A nanobody against a DUF262 domain-containing protein

The surface this nanobody covers, on a DUF262 domain-containing protein from Actinomycetes, comprises an alanine-rich helix, neighboring strands and several loops, with acidic side chains scattered among the nonpolar ones. Every structure and binding outcome described here is a computer prediction, not a measurement.

Target sequence: MSSLKEKPTAATFDVEALVAAAWNGEIRVPHFQRGFRWAREDVRRLFDSIVKGYPVGSLLLWERPAAQQQVTLGALHFDAPATDAAQWVVDGQQRITALANALHPSGQSDQKFALSYNLKNGKFISSPPTADPMVIPLPIVLSPADPEMVRPVPRDCGAP

Starting nanobody: QVQLVETGGGLVQAGGSLRLSCATSGFTFSLYPMGWYRQAPGKERELVASISILGSTNYADSVKGRFTISRDNAKNTISLEMNSLKPDDTAVYYCNIRNYYYGDFDNWGQGTQVTVSS

Predicted starting complex, target first:
Amino acid sequence: MSSLKEKPTAATFDVEALVAAAWNGEIRVPHFQRGFRWAREDVRRLFDSIVKGYPVGSLLLWERPAAQQQVTLGALHFDAPATDAAQWVVDGQQRITALANALHPSGQSDQKFALSYNLKNGKFISSPPTADPMVIPLPIVLSPADPEMVRPVPRDCGAP
Amino acid sequence: QVQLVETGGGLVQAGGSLRLSCATSGFTFSLYPMGWYRQAPGKERELVASISILGSTNYADSVKGRFTISRDNAKNTISLEMNSLKPDDTAVYYCNIRNYYYGDFDNWGQGTQVTVSS
């Protein structure tokens, strides 16, 4: 019995698992959808909604084989392995890209994804150019996974 | 520390069924792909079935249609339901974390013996 699906499916996922899957190369974005169109404020609003417990919508994924390939996901670039059962994004690409980038340390190098949590007022803000002990970068606050168990994607991804 | 404990093996007649279970601890289970492996005497350990972070499954050709892998993130377990067992399925079965980039995680449990008699 094949695990592959002939049609896309709508699903909701735990944010930590979705981000871990993205970093692990399980999620692929079709070539015609690769552009990230959100501004920083859109990324900030997404995290604000998550922390407040508001619904952030569902994803539409299509389970299909994928070759080994160099994947670009926002500011992240990594060499994703071949798999018989990748999750190709049909809808929800902006949300997945925002989550995967803002929670990865490399995302702090891109203005759209460089967010921090302000402990003084409980709000997400742009990461400041200099360290502030009351302002915690998002990868530190919300980072999923045990770092020793999941091999990291490259931290220095260059410009996209 | 990572612990992986396999149970449910035993002696079974050809055509029979078994259900293996793997209890895990020491890591955030839901964030990792998992697999079942087996090793017969004098052979290399081989991947039998895998299950991804988001629940996609994959099987070795020799077991497709007979084996079913599943995961329970609430209980931190994976299972392998084995049907229509054959003598060639005789092996020690192991669970482990899958790492597509760097190979298998180097911390194996004791495994569970499955013996299929003709």
């Amino acid at each position: 019995m094949s695990s592959l699906k002939e049609k896309p499916t709508a699903a909701t996922f735990d944010v930590e698992a979705l981000v871990a899957a993205a970093w692990n190369g399980e999620i692929r974005v079709p070539h015609f959808q690769r552009g990230f169109r959100w501004a920083r404020e859109d990324v900030r609003r997404l995290f604000d909604s998550i922390v407040k417990g508001y619904p952030v919508g569902s994803l539409l994924l299509w389970e299909r084989p994928a070759a080994q390939q160099q994947v670009t996901l926002g500011a992240l670039h990594f060499d994703a392995p071949a798999t018989d059962a990748a999750q190709w994004v049909v809808d929800g690409q902006q949300r997945i890209t925002a989550l995967a980038n803002a929670l990865h340390p490399s995302g702090q190098s891109d203005q759209k994804f460089a967010l921090s949590y302000n402990l003084k007022n409980g709000k997400f803000i742009s990461s400041p150019p200099t360290a502030d002990p009351m302002v915690i970068p998002l990868p530190i606050v919300l980072s999923p996974a045990d770092p020793e168990m999941v091999r990291p994607v490259p931290r220095d991804c260059g410009a996209p | 520390q990572v612990q992986l404990v396999e149970t449910g093996g035993g002696l079974v007649q050809a055509g029979g069924s078994l259900r293996l279970s793997c209890a895990t601890s020491g890591f955030t289970f839901s964030l990792y792909p998992m697999g079942w492996y087996r090793q017969a005497p004098g052979k290399e350990r081989e991947l039998v079935a895998s299950i991804s972070i988001l629940g996609s499954t994959n099987y070795a050709d020799s077991v497709k249609g007979r084996f079913t892998i599943s995961r329970d993130n609430a209980k931190n377990t994976i299972s392998l339901e084995m049907n229509s067992l054959k003598p060639d399925d005789t092996a020690v079965y192991y669970c482990n974390i899958r790492n597509y980039y760097y190979g298998d995680f180097d911390n194996w449990g004791q495994g569970t013996q499955v013996t299929v008699s003709s």

Residues are numbered sequentially along each chain, without an antibody numbering scheme. At the outset, the binder's CDR1 and CDR2 loops meet the target helix around Ala17 and Ala20, and CDR2 also hydrogen bonds to target Glu26. CDR3 reaches target Asn24, Pro81 and Met149. Each step changes binder residues in the incumbent, the best design so far.

Step 1. Leu31Asn replaces a CDR1 residue lying against target Glu16, Ala17 and Ala20, while Ser56Lys replaces a CDR2 hydrogen bond partner of target Glu63 and Gln87. Together they push predicted binding sharply downward. No reliable pose emerges. A polar amide may suit the helix's alanines poorly, or lysine may be too long for its site.

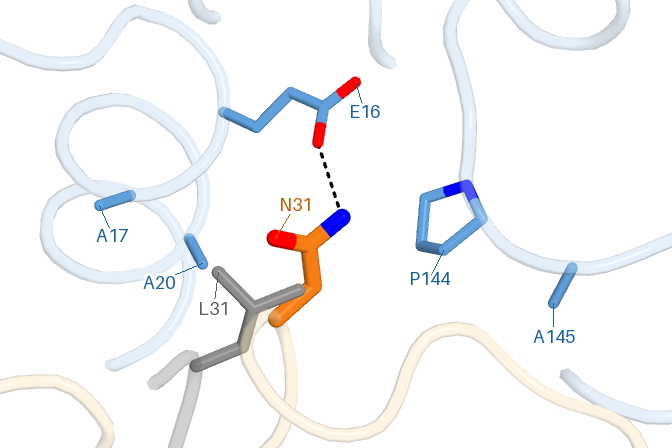
Leu31Asn beside target Glu16, Ala17 and Ala20, with the old side chain gray, the new one orange and target residues blue. Throughout, dashed lines are the polar contacts of just the one model drawn; some don't hold up in repeat predictions, and the text doesn't count them.

Step 2. Tyr32Phe removes the hydroxyl from a CDR1 ring touching target Met149, and Tyr102Leu replaces a CDR3 ring resting on target Arg151. With this pair, modelled binding gets much worse. The binder has no convincing placement, and the earlier contacts do not explain so large a response to fairly mild changes.

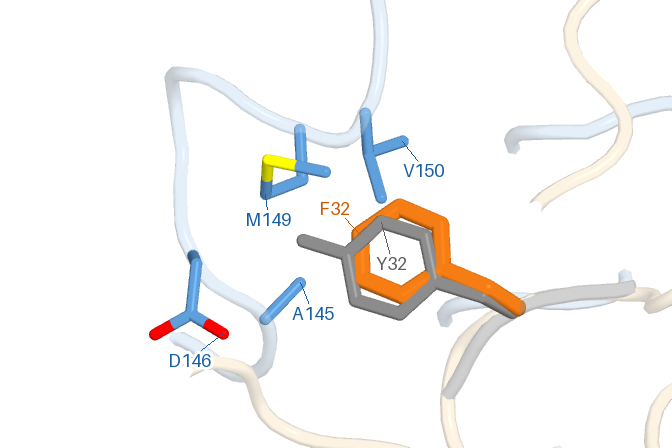
Tyr32Phe, overlaid on the earlier pose, near target Asp146 and Met149.

Step 3. Ser56Gly removes the side chain that hydrogen bonds to target Glu63 and Gln87, and Tyr100His alters the CDR3 ring against target Pro81. Taken together, they appear to favor binding in the prediction, and both enter the incumbent. Gly56 only grazes target Glu63 and Ala85, while His100 keeps the proline contact. Binder Asn58 gains hydrogen bonds to target Thr83 and the Asp84 backbone, so glycine may let CDR2 settle better, though histidine could also contribute.

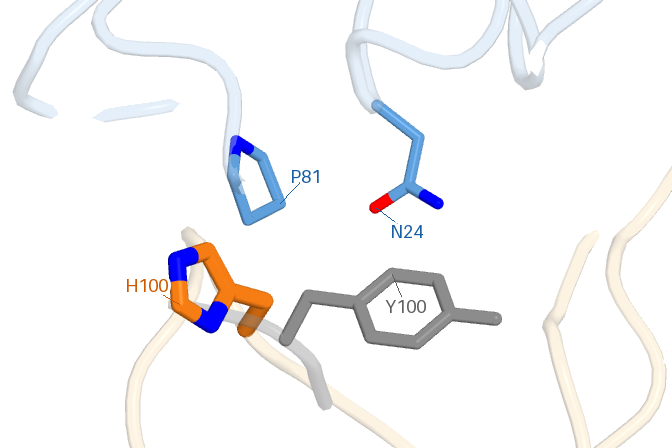
Tyr100His with target Asn24 and Pro81.

Step 4. Leu54Ile reshapes a CDR2 residue that touches target Phe13, Ala21 and Gln87 and bonds through its backbone to Glu26. Asn58Asp puts a charge on the partner of target Thr83 and Asp84. The variant is predicted to perform far worse than the incumbent, and no dependable pose forms. Aspartate loses the amide's hydrogen bond donor and faces another acid, while isoleucine's earlier branch may crowd the backbone.

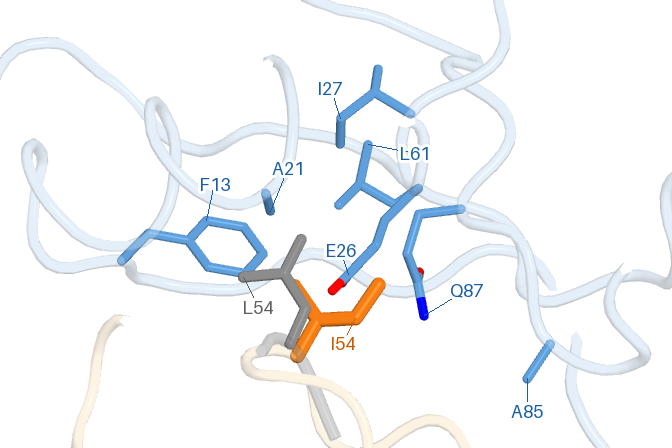
Leu54Ile, overlaid on the earlier pose, among target Phe13, Ala21, Glu26 and Gln87.

Step 5. Leu31Val shortens a side chain touching target Glu16, Ala17, Ala20 and Pro144. Tyr102Asn removes a ring now lying on target Val150, Val153 and Pro154. With both present, the binder's predicted hold stays about the same, and the incumbent stands. Val31 retains target Glu16 and Ala20, while Asn102 merely brushes target Arg151. A smaller nonpolar group seems sufficient at 31, and the ring at 102 appears dispensable here.

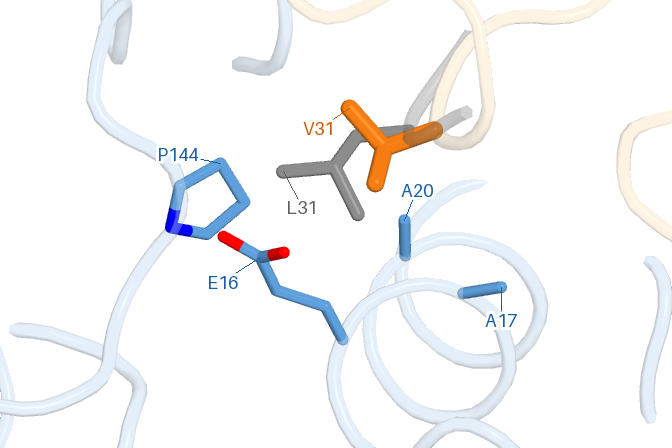
Leu31Val with target Glu16, Ala17, Ala20 and Pro144.

Step 6. Ser52Asp replaces a CDR2 hydroxyl bonded to target Glu26, and Gly103Glu adds a side chain where CDR3 skims target Arg151. The pair leaves the computed hold far looser than the incumbent's. No credible complex results. Aspartate beside the target's glutamate probably brings both repulsion and crowding, and losing glycine may also strain CDR3.

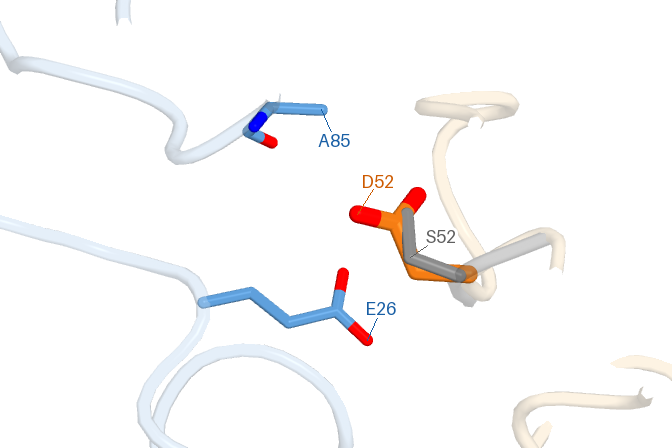
Ser52Asp, overlaid on the earlier pose, near target Glu26 and Ala85.

Step 7. Ser52Tyr enlarges the same partner of target Glu26. Ile53Phe replaces a CDR2 residue that nestles against target Ala17, Ala20, Ala21, Asn24 and Glu26, with a backbone hydrogen bond to the last. These changes drive predicted binding steeply downward, leaving the pose unresolved. Two adjacent rings probably need more room than this close approach to the helix allows.

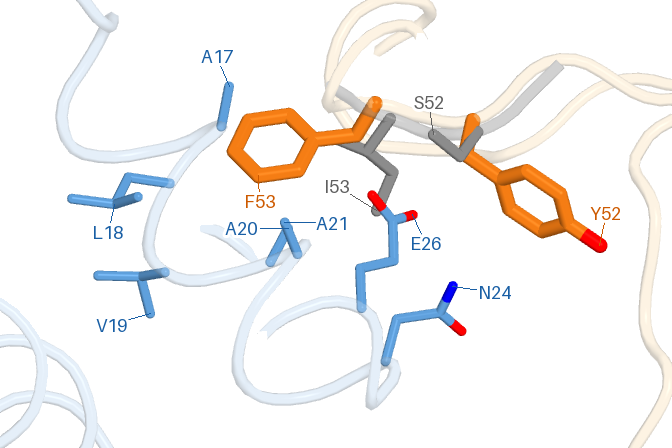
Ile53Phe and Ser52Tyr, overlaid on the earlier pose, beside target Ala17, Ala20, Ala21 and Glu26.

Step 8. Pro33Gln changes a CDR1 residue in faint contact with target Asn24, and Ile53His changes the residue seated on the helix's alanines. Here, expected binding gets much worse. The binder finds no well-defined position. A polar ring is a doubtful match for methyl groups, and glutamine may add unwelcome bulk nearby.

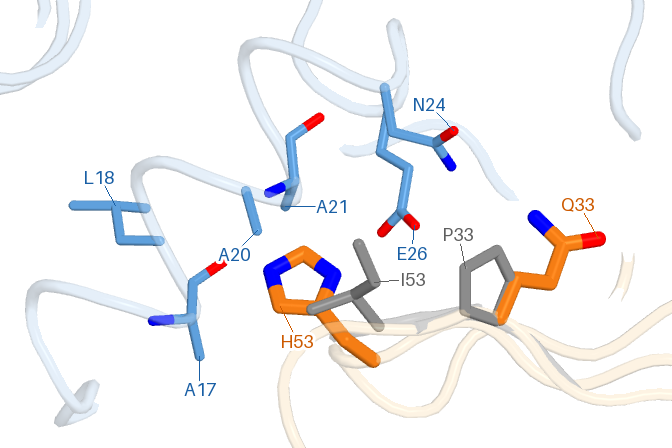
Ile53His and Pro33Gln, overlaid on the earlier pose, near target Ala20, Ala21, Asn24 and Glu26.

Step 9. Ser52Lys places a positive charge at the contact with target Glu26, while Ile53Ser shrinks the side chain covering target Ala17, Ala20 and Ala21. The combination appears to disfavor modelled binding strongly. No trustworthy pose remains. Lysine may lack room to exploit the opposite charge, and serine gives up much of the nonpolar surface that meets the helix.

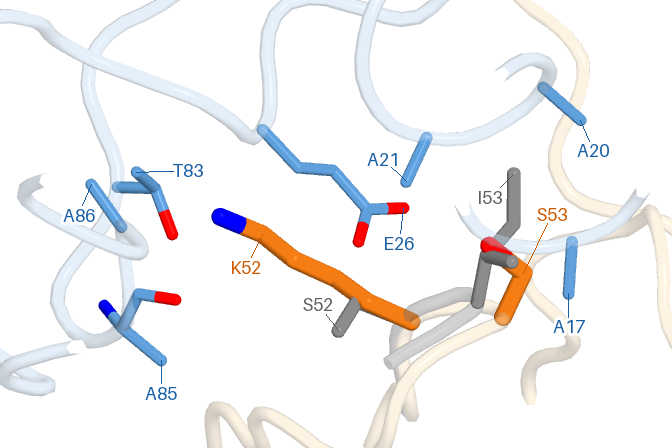
Ile53Ser and Ser52Lys, overlaid on the earlier pose, near target Ala17, Ala20, Ala21 and Glu26.

Step 10. Tyr32Arg replaces the ring against target Asp146 and Met149. Tyr101Ile replaces a CDR3 ring that spans target Asn24, Gly25 and Asp79 through Pro81 and hydrogen bonds to the Ala80 backbone. In the prediction, this variant falls far below the incumbent and lacks a reliable pose. Losing two broad aromatic surfaces is a plausible cause.

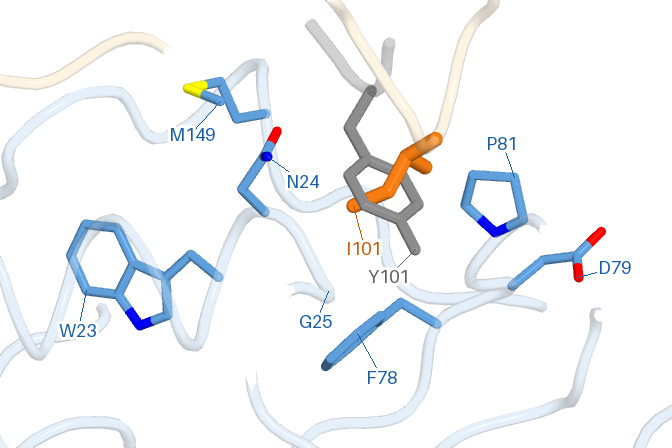
Tyr101Ile near target Trp23, Asn24, Asp79 and Pro81.

Step 11. Gly56Glu adds an acid where the binder passes target Glu63 and Ala85, and His100Lys replaces the ring on target Pro81. Given both, the hold is expected to loosen greatly. The placement becomes uncertain. Glutamate brings bulk and like charge to an acidic neighborhood, and lysine offers the proline no flat face.

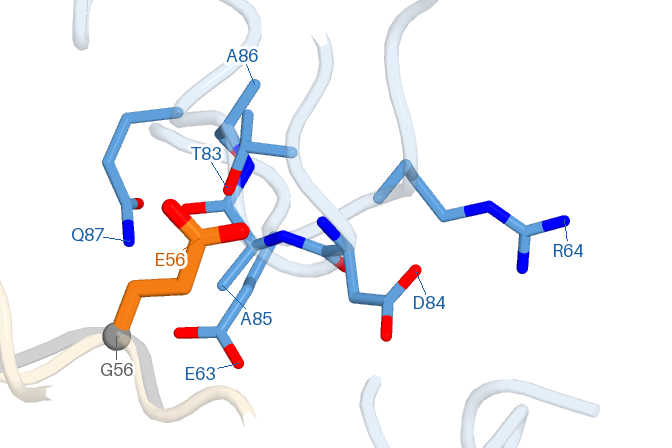
Gly56Glu, overlaid on the earlier pose, near target Glu63, Asp84, Ala85 and Gln87.

Step 12. Asn58Trp replaces the amide bonded to target Thr83 and Asp84, Ile97Val trims a CDR3 contact with target Met149, and Tyr101Arg replaces the ring spanning target Asn24 and Pro81. The three leave the predicted hold looser than the incumbent's. Trp58 rests on target Asp84 without the hydrogen bonds, Val97 has no lasting contact, and Arg101 lies on target Phe78. The pose shifts, parting binder Phe27 and Phe105 from target Met149 and breaking binder Thr28's backbone bond to target Asp146. The cost is probably shared among these losses.

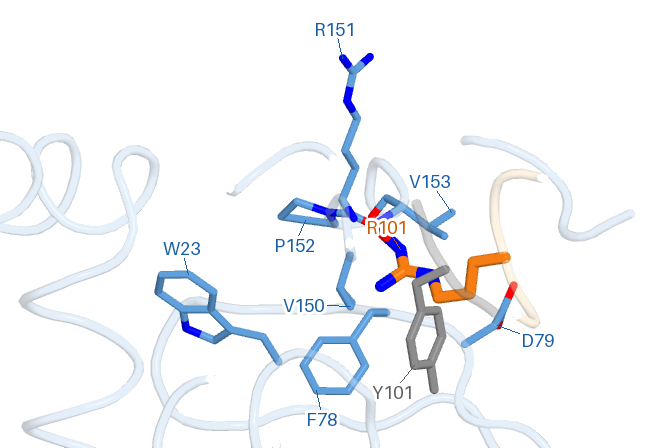
Tyr101Arg near target Trp23, Phe78 and Asp79.

Step 13. Asn58Leu makes the partner of target Thr83 and Asp84 nonpolar, and Phe105Tyr adds a hydroxyl to a CDR3 ring on target Met149. The pair pushes computed binding downward. Tyr105 still touches the methionine, though binder Phe27 no longer does. Leu58 meets target Asp84 but cannot supply asparagine's hydrogen bonds, which may be the main penalty.

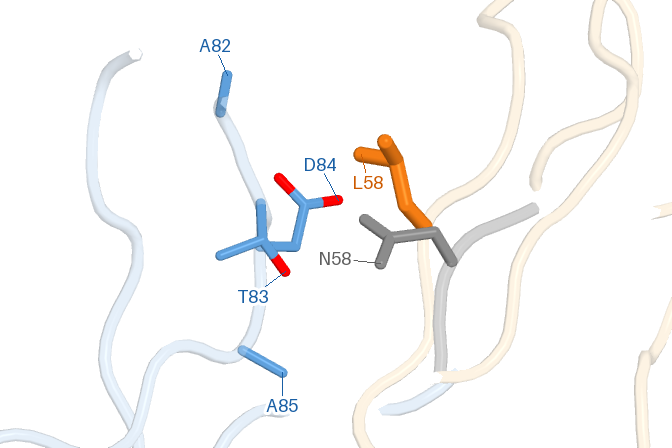
Asn58Leu beside target Thr83, Asp84 and Ala85.

Step 14. Tyr32Met replaces the ring touching target Asp146 and Met149, while Tyr101Arg again replaces the ring bonded to the target's Ala80 backbone. Predicted binding gets much worse, and no pose can be trusted. As in step 10, both aromatics are gone, and flexible chains may reproduce their shapes poorly.

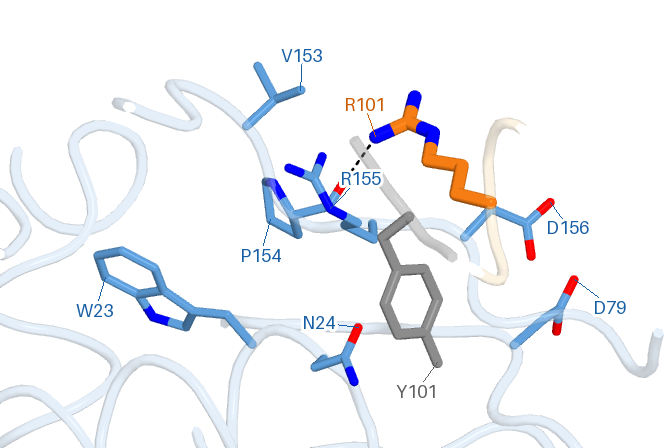
Tyr101Arg near target Trp23, Asn24 and Asp79.

Step 15. Pro33Ala alters the residue grazing target Asn24, and Ser52Gly removes the hydroxyl bonded to target Glu26. Jointly they appear to favor predicted binding, and both join the incumbent. Ala33 lightly touches target Asn24 and Glu26, Gly52 lightly touches Glu26, and binder Leu54 gains contact with target Ile27. Extra room or flexibility may let CDR2 seat more closely, consistent with the poor predictions for every variant with a larger residue at 52.

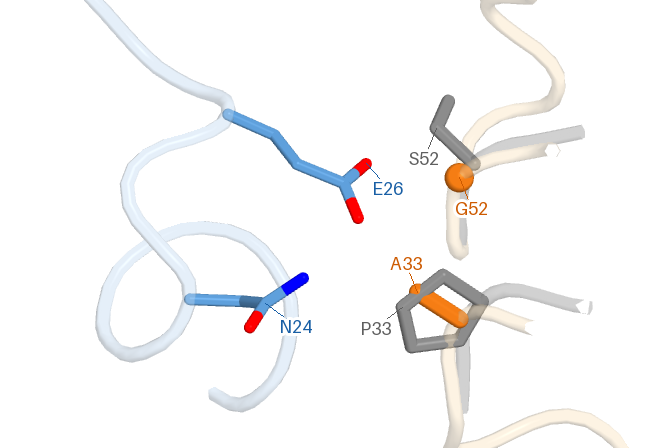
Ser52Gly and Pro33Ala with target Asn24 and Glu26.

Step 16. Gly56Val adds a branched side chain near target Glu63 and Ala85. Tyr101Asn replaces a ring that now touches target Trp23, Asn24 and Phe78 and bonds to the Asp79 backbone. The variant is modelled to perform worse than the incumbent. Val56 meets target Ala85 and Gln87, while Asn101 touches target Phe78 and bonds to the backbones of Trp23 and Asp79. These new contacts may not repay the loss of glycine's flexibility or tyrosine's breadth.

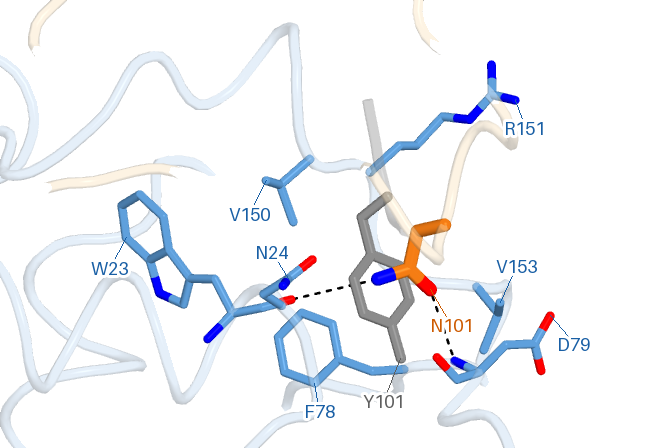
Tyr101Asn with target Trp23, Phe78 and Asp79.

Step 17. Asn58Arg lengthens the residue bonded to the target's Asp84 backbone, and Tyr101Thr shortens the one against target Trp23, Asn24 and Phe78. With these present, the predicted hold loosens. Arg58 instead lies on target Ala82 and bonds to its backbone, while Thr101 scarcely reaches target Trp23 and Val153. Arginine seems to overshoot asparagine's site, and threonine seems too small to cover tyrosine's.

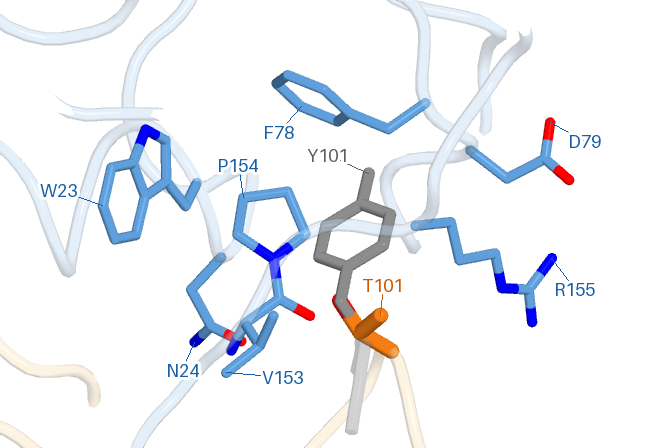
Tyr101Thr near target Trp23, Asn24, Phe78 and Val153.

Step 18. Ser30Arg extends a CDR1 residue that just reaches target Ala17, while Tyr32Phe and Phe105Tyr alter two rings on target Met149. The three leave the computed hold tighter than the incumbent's, and all are kept. Arg30 forms salt bridges with target Asp14 and Glu16, Phe32 covers target Ser143, Pro144 and Met149, and Tyr105 has no persistent contact. The pose shifts: binder Val2, Phe27 and Ile97 gather on target Pro144, while Leu31 leaves it, Phe27 leaves target Met149, and Thr28 loses its backbone bond to target Asp146. Both ring changes occur earlier in variants predicted to be weaker, so the salt bridges are an attractive explanation, though their effect is not isolated.

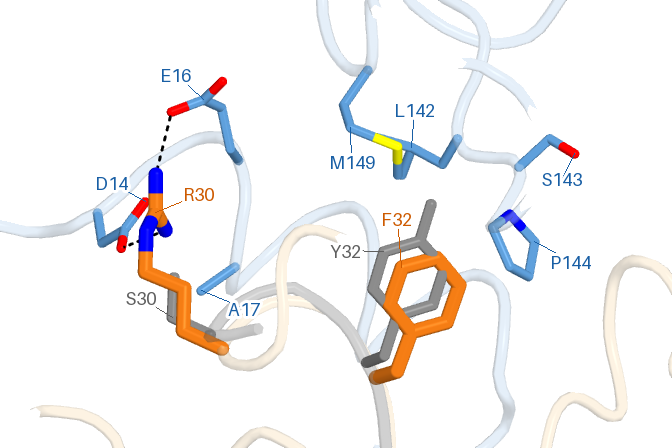
Tyr32Phe and Ser30Arg with target Asp14, Glu16, Ser143, Pro144 and Met149.

The best design carries Ser30Arg, Tyr32Phe, Pro33Ala, Ser52Gly, Ser56Gly, Tyr100His and Phe105Tyr. It is predicted to bind far better than the starting nanobody, with a confidently modelled interface.

Final nanobody: QVQLVETGGGLVQAGGSLRLSCATSGFTFRLFAMGWYRQAPGKERELVASIGILGGTNYADSVKGRFTISRDNAKNTISLEMNSLKPDDTAVYYCNIRNHYYGDYDNWGQGTQVTVSS

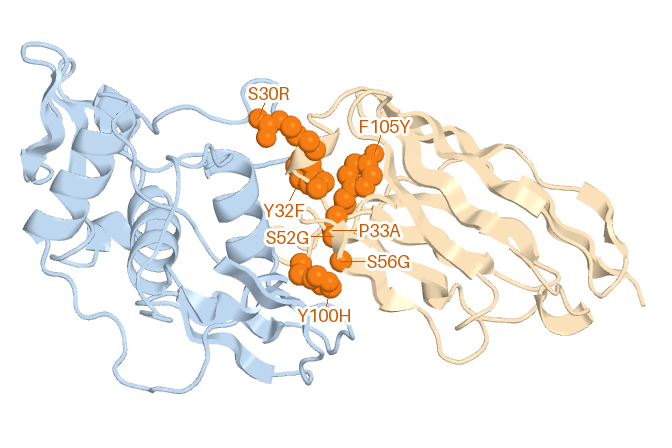
The whole final complex, with the target pale blue, the binder pale orange and side chains that differ from the start as orange spheres.

For this target, the predictions favor aliphatic side chains at binder positions 31, 53 and 54, covering the helix around target Ala17 and Ala21, with backbone hydrogen bonds from 53 and 54 to target Glu26. Small residues at binder 33, 52 and 56 accompany the gains, even at the price of serine's hydrogen bonds. Binder Asn58 suits the backbone of target Asp84, and positive charges pair with the target's acids: binder Arg30 with Asp14 and Glu16, and framework Lys64 with Asp84.

The predictions also favor rings at binder 32, against target Pro144 and Met149, at 100, against target Pro81, and at 101, where tyrosine finally meets target Trp23 and His104. Binder position 102 seems more tolerant, though unevenly so. They disfavor bulk at binder 52 and 56, acids facing the target's acids, and replacement of binder Ile53, Asn58 or Tyr101. Because every step combines changes, these preferences remain inferences about the individual positions.